The target was a NUDIX hydrolase from Haloarcula, possibly a single domain of it.

Target sequence: MVSDGETREDVQDRLERLEQVYGAVTVNQTTYEVDDERYRRVATGSGREGAEVHVVVRNEADDVLVREGERGWTVPRGQIAGEETPEAAAKRIVRENVGVNCVIEDIDSAIITGYCNSDDPSAETVYQLVIVFAADVDEPPSTETDQVRWDAEPSVAGVESVR

Starting nanobody, numbered sequentially along the chain: QVQLQESGGGLVQAGGSLRLSCAASGRTDGIYLMGWFRQAPGKEREFVATIEWKGGSKYYTDSVKGRFTISRDNAKNTVYLQMNSLKPDDTAVYYCAATDLDTPLVNFPSLYHYWGQGTQVTVSS

Here is the predicted structure of the unmutated complex.
């Protein structure tokens, strides 16, 4: 029996508390079909640490700052620690992940992510709240490192996009 | 470096089915996610579904969960979107998209590096 997984109601409660502090937040809902091993990892971990935070850090060219992770390049991400605010967590995560200071622009959105066990359809869906911050660098872009780079915004052929 | 080509769109009655395909060519060894967005006239482009190229995990926006199925054939560098129980609200141009980022932020178009030209899906009532 896994006791740490969050229900949809648990995540909704976290979202309501976030909105009481920060105002209305754009919410996306996504379902993730994963194997049993990944499902169990989420089910045992997601409820203990609170919401996960991801930070999309952009420069003036709208490039996105990414770091090398275990399987490839990723945006800065981590958990909220202790009693820090989500904004304070976002700044700490950027410093820890990529070694820069950032200016938080806003909470861009929240994602209610549902995890379904593709190996056991009878298992209940577990949920995680992901808070996505938009941020700008505090200083002019520095020299990229072996583990940190600017990922250029793609050219989207046939589509007019401002962001 | 990567070219994406969609096929399989068309006109279908509500309740019907279509299967979209997207073939990738070029330097495809860096792709981590490949999937679909859609855009109806006058609306913003929205996420539909994506699949991890190597791990096989699948992501769906909730409005299509249970009706659409994403799958892949790595030998053909192709991703499929099986669309069942189609509704008029599914009418849109469907775009194939791919990214070399390993990110759970699957619904952010700006994080996808490669895009197809789109294929029209029209669902009549």

All structures and binding outcomes described here were computed, not measured.

## Variant 1: positions 57 and 59

Changing serine 57 to glycine and tyrosine 59 to aspartate, both in CDR2, strengthened the modelled interaction. Position 57 lost its hydrogen bond to target Arg38, and position 59 its packing on target Thr30 and Tyr32. The binder shifted, however, and its CDR3 gained contacts with target Tyr32 and Asn28, which may have compensated. This variant became the template.

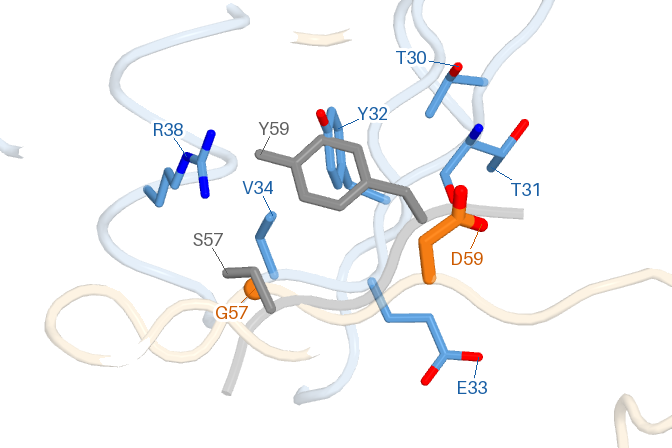
Serine 57 to glycine and tyrosine 59 to aspartate near target Thr30, Tyr32 and Arg38, with old side chains gray, new ones orange and target residues blue. Throughout, dashed lines are the polar contacts of just the one model drawn; some don't hold up in repeat predictions, and the text doesn't count them.

## Variant 2: positions 59 and 109

With aspartate 59 to tyrosine and proline 109 to alanine (CDR3), the design ranked far higher. The restored ring packed on target Tyr32, as did binder Glu52, which also hydrogen-bonded to it. The pose moved again, costing binder Asp100 its bonds to target Trp73 and Arg149. Position 109 made no lasting contact in either form, so any effect there was probably indirect. Both substitutions entered the template.

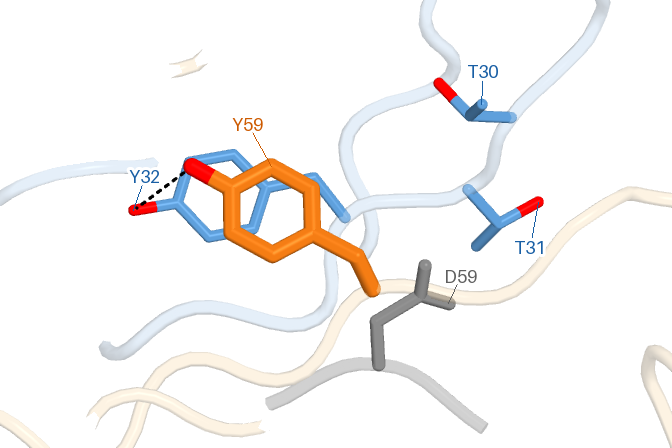
Aspartate 59 to tyrosine beside target Thr30, Thr31 and Tyr32.

## Variant 3: positions 102 and 103

The CDR3 substitutions aspartate 102 to glutamine and threonine 103 to leucine were predicted to worsen binding. Neutral Gln102 kept the backbone bonds to target Trp73 and Thr74 but gave up the salt bridge to target Arg71. Leu103 found no stable partner, and binder Glu52 lost its hold on target Tyr32. The template was retained.

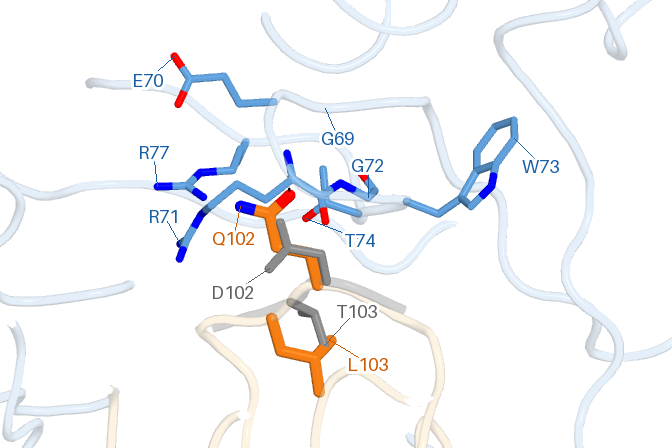
Aspartate 102 to glutamine and threonine 103 to leucine near target Arg71, Trp73 and Thr74.

## Variant 4: positions 57 and 102

Glycine 57 to serine with aspartate 102 to tyrosine left the rank essentially unchanged, and neither was kept. Ser57 packed on target Val34. Tyr102 replaced the salt bridge to target Arg71 with a hydrogen bond and preserved the backbone bonds, suggesting that a negative charge was dispensable here.

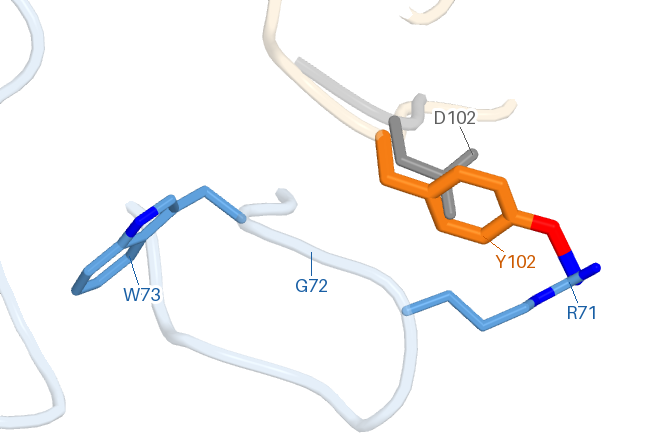
Aspartate 102 to tyrosine beside target Arg71, Gly72 and Trp73.

## Variant 5: positions 32 and 105

Tyrosine 32 to lysine (CDR1) and leucine 105 to asparagine (CDR3) gave a design far inferior by the score, with no reliable placement on the target. In the template, which stood, binder Tyr32 lay against target Arg71 and Gly72, and Leu105 against target His54 and Val132. A positive charge near arginine or a polar amide on a hydrophobic patch could each have been responsible.

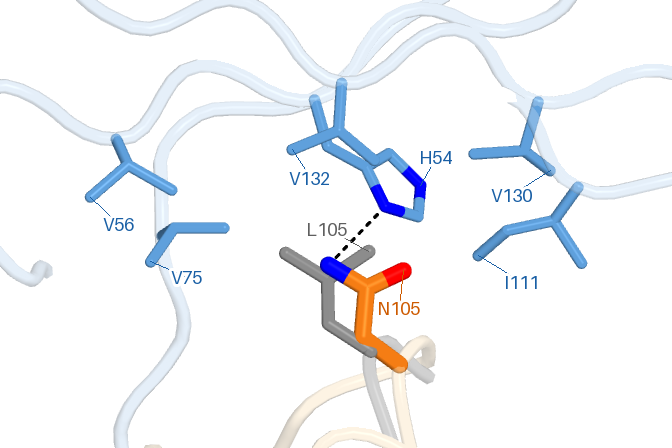
Leucine 105 to asparagine among target His54, Val56, Val130 and Val132.

## Variant 6: positions 32 and 104

Tyrosine 32 to valine, together with proline 104 to lysine in CDR3, improved predicted binding. Valine only grazed target Arg71, surrendering the tyrosine's packing and hydrogen bond. Lysine kept proline's contact with target His54, and its long, charged side chain added a salt bridge to target Glu52 and a hydrogen bond to target Gln128. These bonds were a plausible but unproven source of the gain. The variant became the new template.

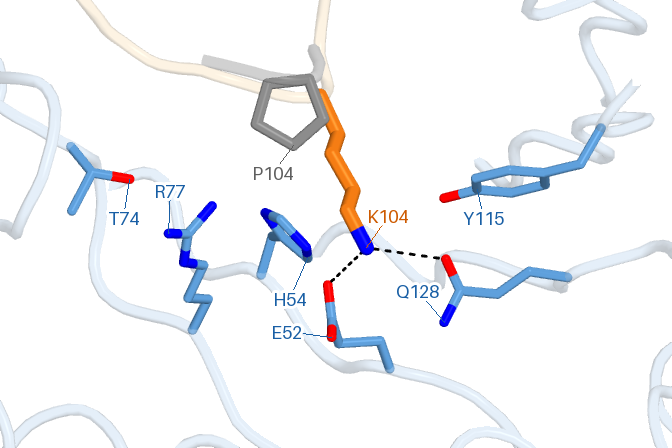
Proline 104 to lysine near target Glu52, His54 and Gln128.

## Variant 7: positions 100 and 102

Aspartate 100 to tyrosine and aspartate 102 to serine, both in CDR3, ranked level with the template and were not adopted. Where Asp100 had only brushed target Trp73, tyrosine packed on it and hydrogen-bonded to target Arg149 and Asp151. Ser102 kept the backbone bonds but lost the salt bridge to target Arg71. Gain and loss may have cancelled, or both may have mattered little.

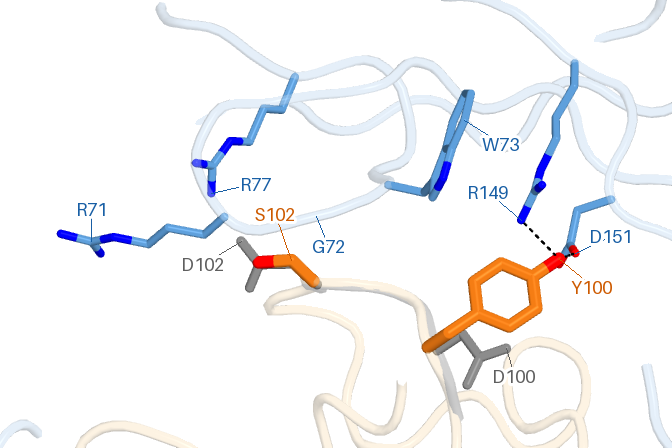
Aspartate 100 to tyrosine and aspartate 102 to serine near target Arg71, Trp73, Arg149 and Asp151.

## Variant 8: positions 57 and 110

After glycine 57 to leucine and serine 110 to alanine (CDR3), the modelled interaction was much weaker, and no dependable pose emerged. Leucine may have been too bulky where glycine had sat close to target Tyr32 and Glu33. Alanine also lacked the hydroxyl with which Ser110 had bonded to target Arg58. The pair was discarded.

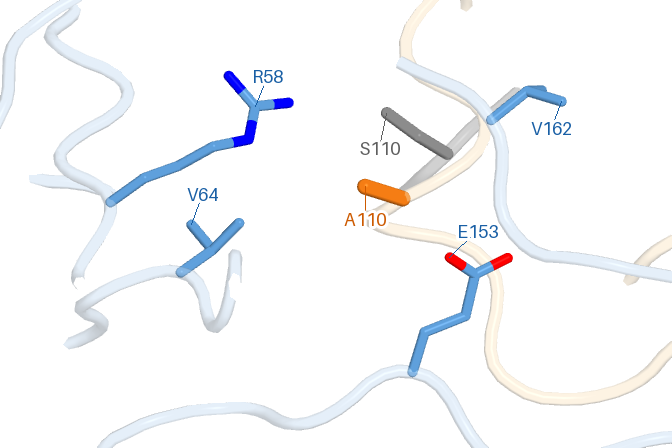
Serine 110 to alanine near target Arg58 and Val64.

## Variant 9: positions 52 and 100

Glutamate 52 to aspartate (CDR2) and aspartate 100 to lysine made no appreciable difference to the rank, so the template remained. The shorter Asp52 still paired with target Arg71 but lost target Arg38 and Tyr32. Lys100 stayed at the fringe of target Trp73, which probably explained why reversing its charge was tolerated.

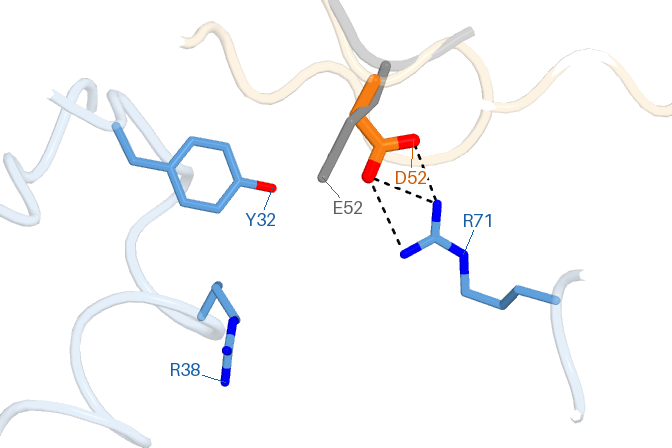
Glutamate 52 to aspartate near target Tyr32, Arg38 and Arg71.

## Variant 10: positions 57 and 104

The design carrying glycine 57 to glutamate and lysine 104 to valine ranked lower and was dropped. Glu57 formed a salt bridge to target Arg38 but approached the like-charged target Asp35, while binder Glu52 lost both Arg38 and Tyr32 on the target. Val104 still packed on target His54 but lacked lysine's bonds to target Glu52 and Gln128. The new salt bridge thus came at the apparent expense of existing ones.

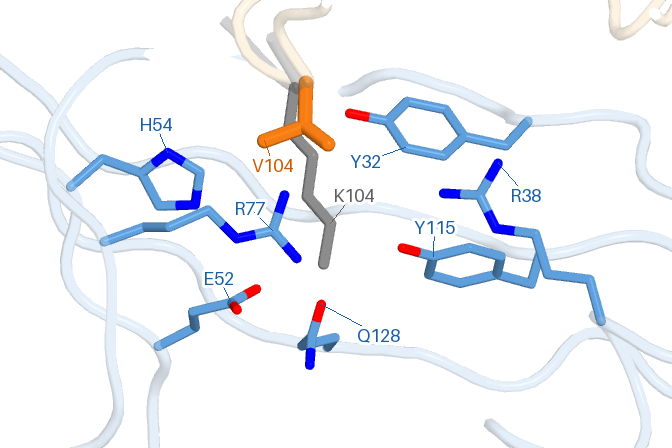
Lysine 104 to valine near target Glu52, His54 and Gln128.

## Variant 11: positions 32 and 104

Valine 32 to tyrosine with lysine 104 to serine scored about the same as the template, which was kept. The tyrosine packed on target Arg71 again, whereas serine lost lysine's polar bonds and scarcely reached target His54. Either the changes offset each other, or the earlier gain owed something to removing proline from position 104.

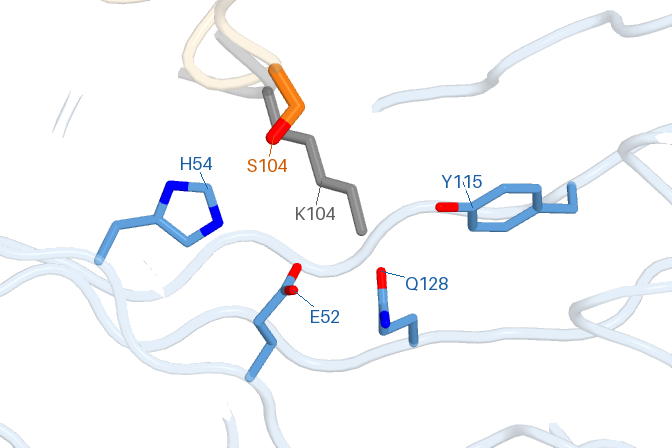
Lysine 104 to serine near target Glu52, His54 and Gln128.

## Variant 12: positions 57 and 101

Predicted binding worsened with glycine 57 to asparagine and leucine 101 to valine (CDR3). Asn57 gained contacts with target Val34 and the Asp35 backbone, and the shorter Val101 still packed on target Trp73. Elsewhere, binder Glu52, Asp102 and Asn107 each lost a packing contact, hinting at a poorer overall fit. Neither substitution was carried forward.

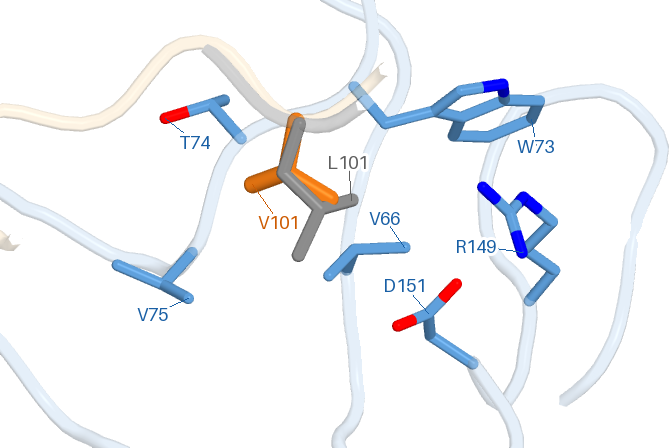
Leucine 101 to valine near target Val66 and Trp73.

## Variant 13: positions 110 and 112

Serine 110 to arginine and tyrosine 112 to isoleucine, both in CDR3, left the modelled interaction about as strong as before. Arg110 traded the hydrogen bond to target Arg58 for a salt bridge to target Asp151 and packing on target Val64, Glu153 and Pro154. Position 112 stayed marginal. The extra contacts brought no evident benefit, and the template was unchanged.

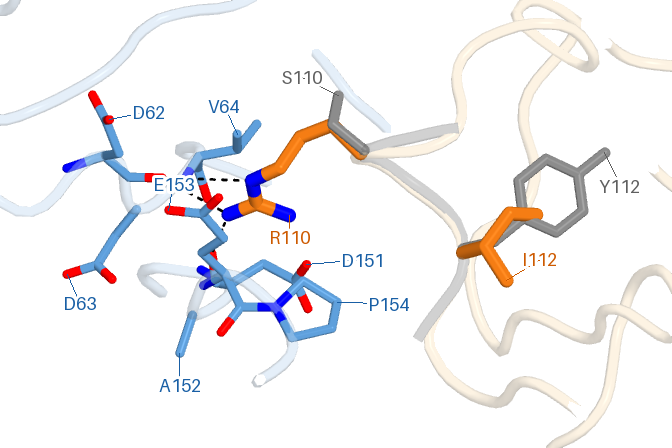
Serine 110 to arginine and tyrosine 112 to isoleucine near target Val64, Asp151 and Pro154.

## Variant 14: positions 54 and 110

Lysine 54 to glutamate (CDR2) and serine 110 to histidine produced a near tie and were set aside. Position 54 went from no stable contact to a glancing one with target Arg71. His110 preserved the hydrogen bond to target Arg58 and reached target Glu160, Ser161 and Val162, again indicating room for a larger polar residue.

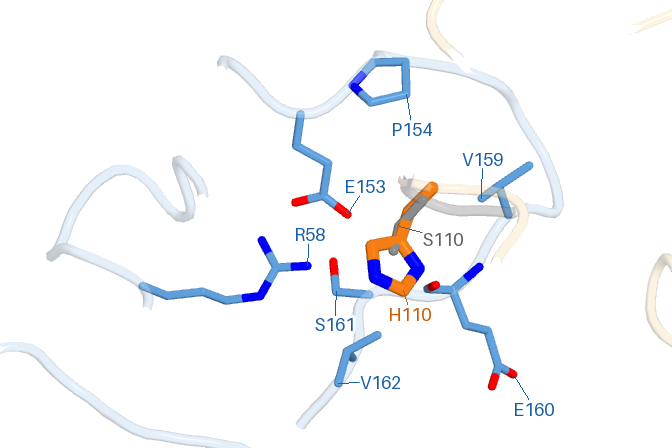
Serine 110 to histidine near target Arg58, Glu160, Ser161 and Val162.

## Variant 15: positions 52 and 105

Glutamate 52 to glutamine combined with leucine 105 to arginine ranked far lower and could not be placed with confidence. Glutamine removed the charge that had paired with target Arg38 and Arg71. Arginine brought a long, charged side chain to the site where leucine had packed on target His54 and Val132, a likely mismatch. The template stood.

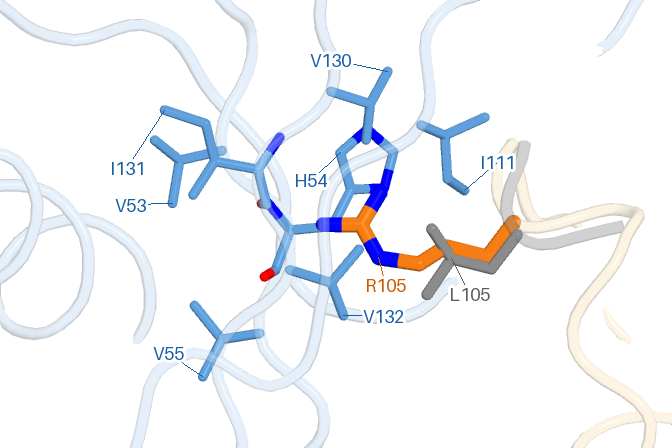
Leucine 105 to arginine near target His54, Val130 and Val132, with the variant superimposed on the earlier design's pose.

## Variant 16: positions 52 and 54

With glutamate 52 to valine and lysine 54 to proline, predicted binding held steady, and the template was retained. Val52 packed on target Tyr32 without either salt bridge, and Pro54 only skimmed target Arg71. The charge at position 52 therefore seemed expendable, pointing to Arg105 as the likelier cause of the preceding variant's decline.

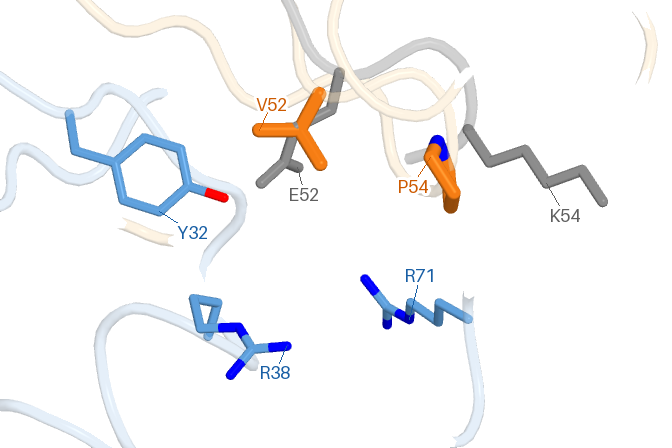
Glutamate 52 to valine and lysine 54 to proline near target Tyr32, Arg38 and Arg71.

## Variant 17: positions 100 and 112

Aspartate 100 to threonine and tyrosine 112 to tryptophan were neutral by the score and were not kept. Threonine, like aspartate, lightly touched target Trp73, while tryptophan lost the faint contact with target Pro154. Both positions appeared peripheral.

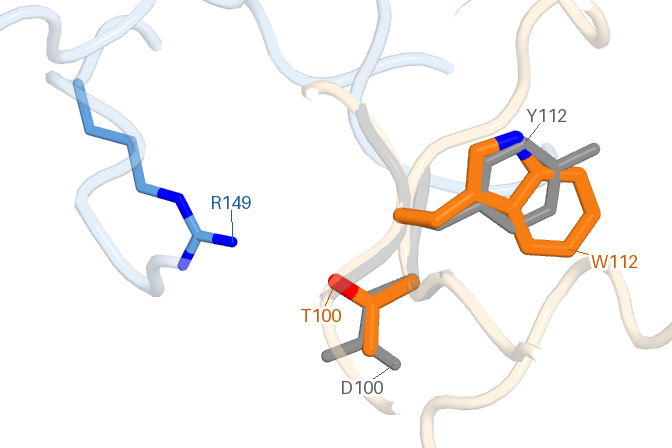
Aspartate 100 to threonine and tyrosine 112 to tryptophan, shown with target Arg149.

## What the predictions favored

Variant 6 was the best design, ranking far above the start with a confidently predicted interface. It carried tyrosine 32 to valine, serine 57 to glycine, proline 104 to lysine and proline 109 to alanine.

Final sequence: QVQLQESGGGLVQAGGSLRLSCAASGRTDGIVLMGWFRQAPGKEREFVATIEWKGGGKYYTDSVKGRFTISRDNAKNTVYLQMNSLKPDDTAVYYCAATDLDTKLVNFASLYHYWGQGTQVTVSS

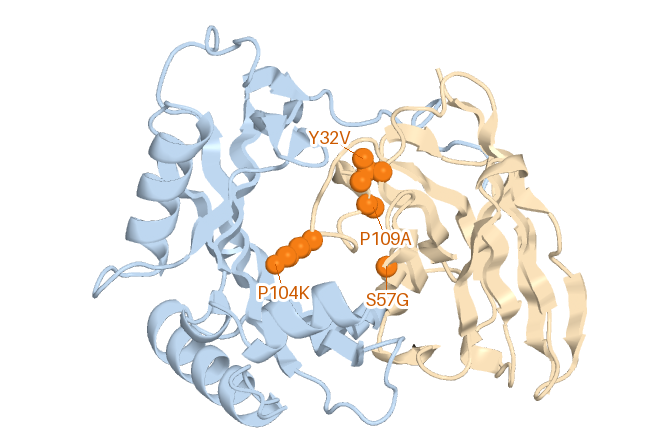
The final complex, with the target pale blue, the binder pale orange and side chains differing from the start as orange spheres.

Backbone hydrogen bonds held the modelled interface in two places. Binder Lys58, Tyr60 and Asp62 paired with the target strand at Glu33, Thr31 and Gln29, and binder Asp102 bonded to target Trp73 and Thr74. Binder Leu101, Phe108 and Leu111 added hydrophobic packing on target Trp73, Val132 and Val64, respectively.

Because substitutions came in pairs, individual preferences remained inferences. In the binder, the predictions favored a hydrophobic leucine at 105 against target His54 and Val132, tyrosine at 59 against target Tyr32, glycine or serine at 57, and a hydrogen-bonding side chain at 110. Lysine at 104 complemented target Glu52, although serine sufficed alongside binder Tyr32, and alanine at 109 accompanied the large gain. Positions 52, 54, 100, 102 and 112 tolerated varied chemistry. The predictions argued against polar or charged residues at 105, against anything larger than serine at 57, and against assuming that an added contact makes a better design.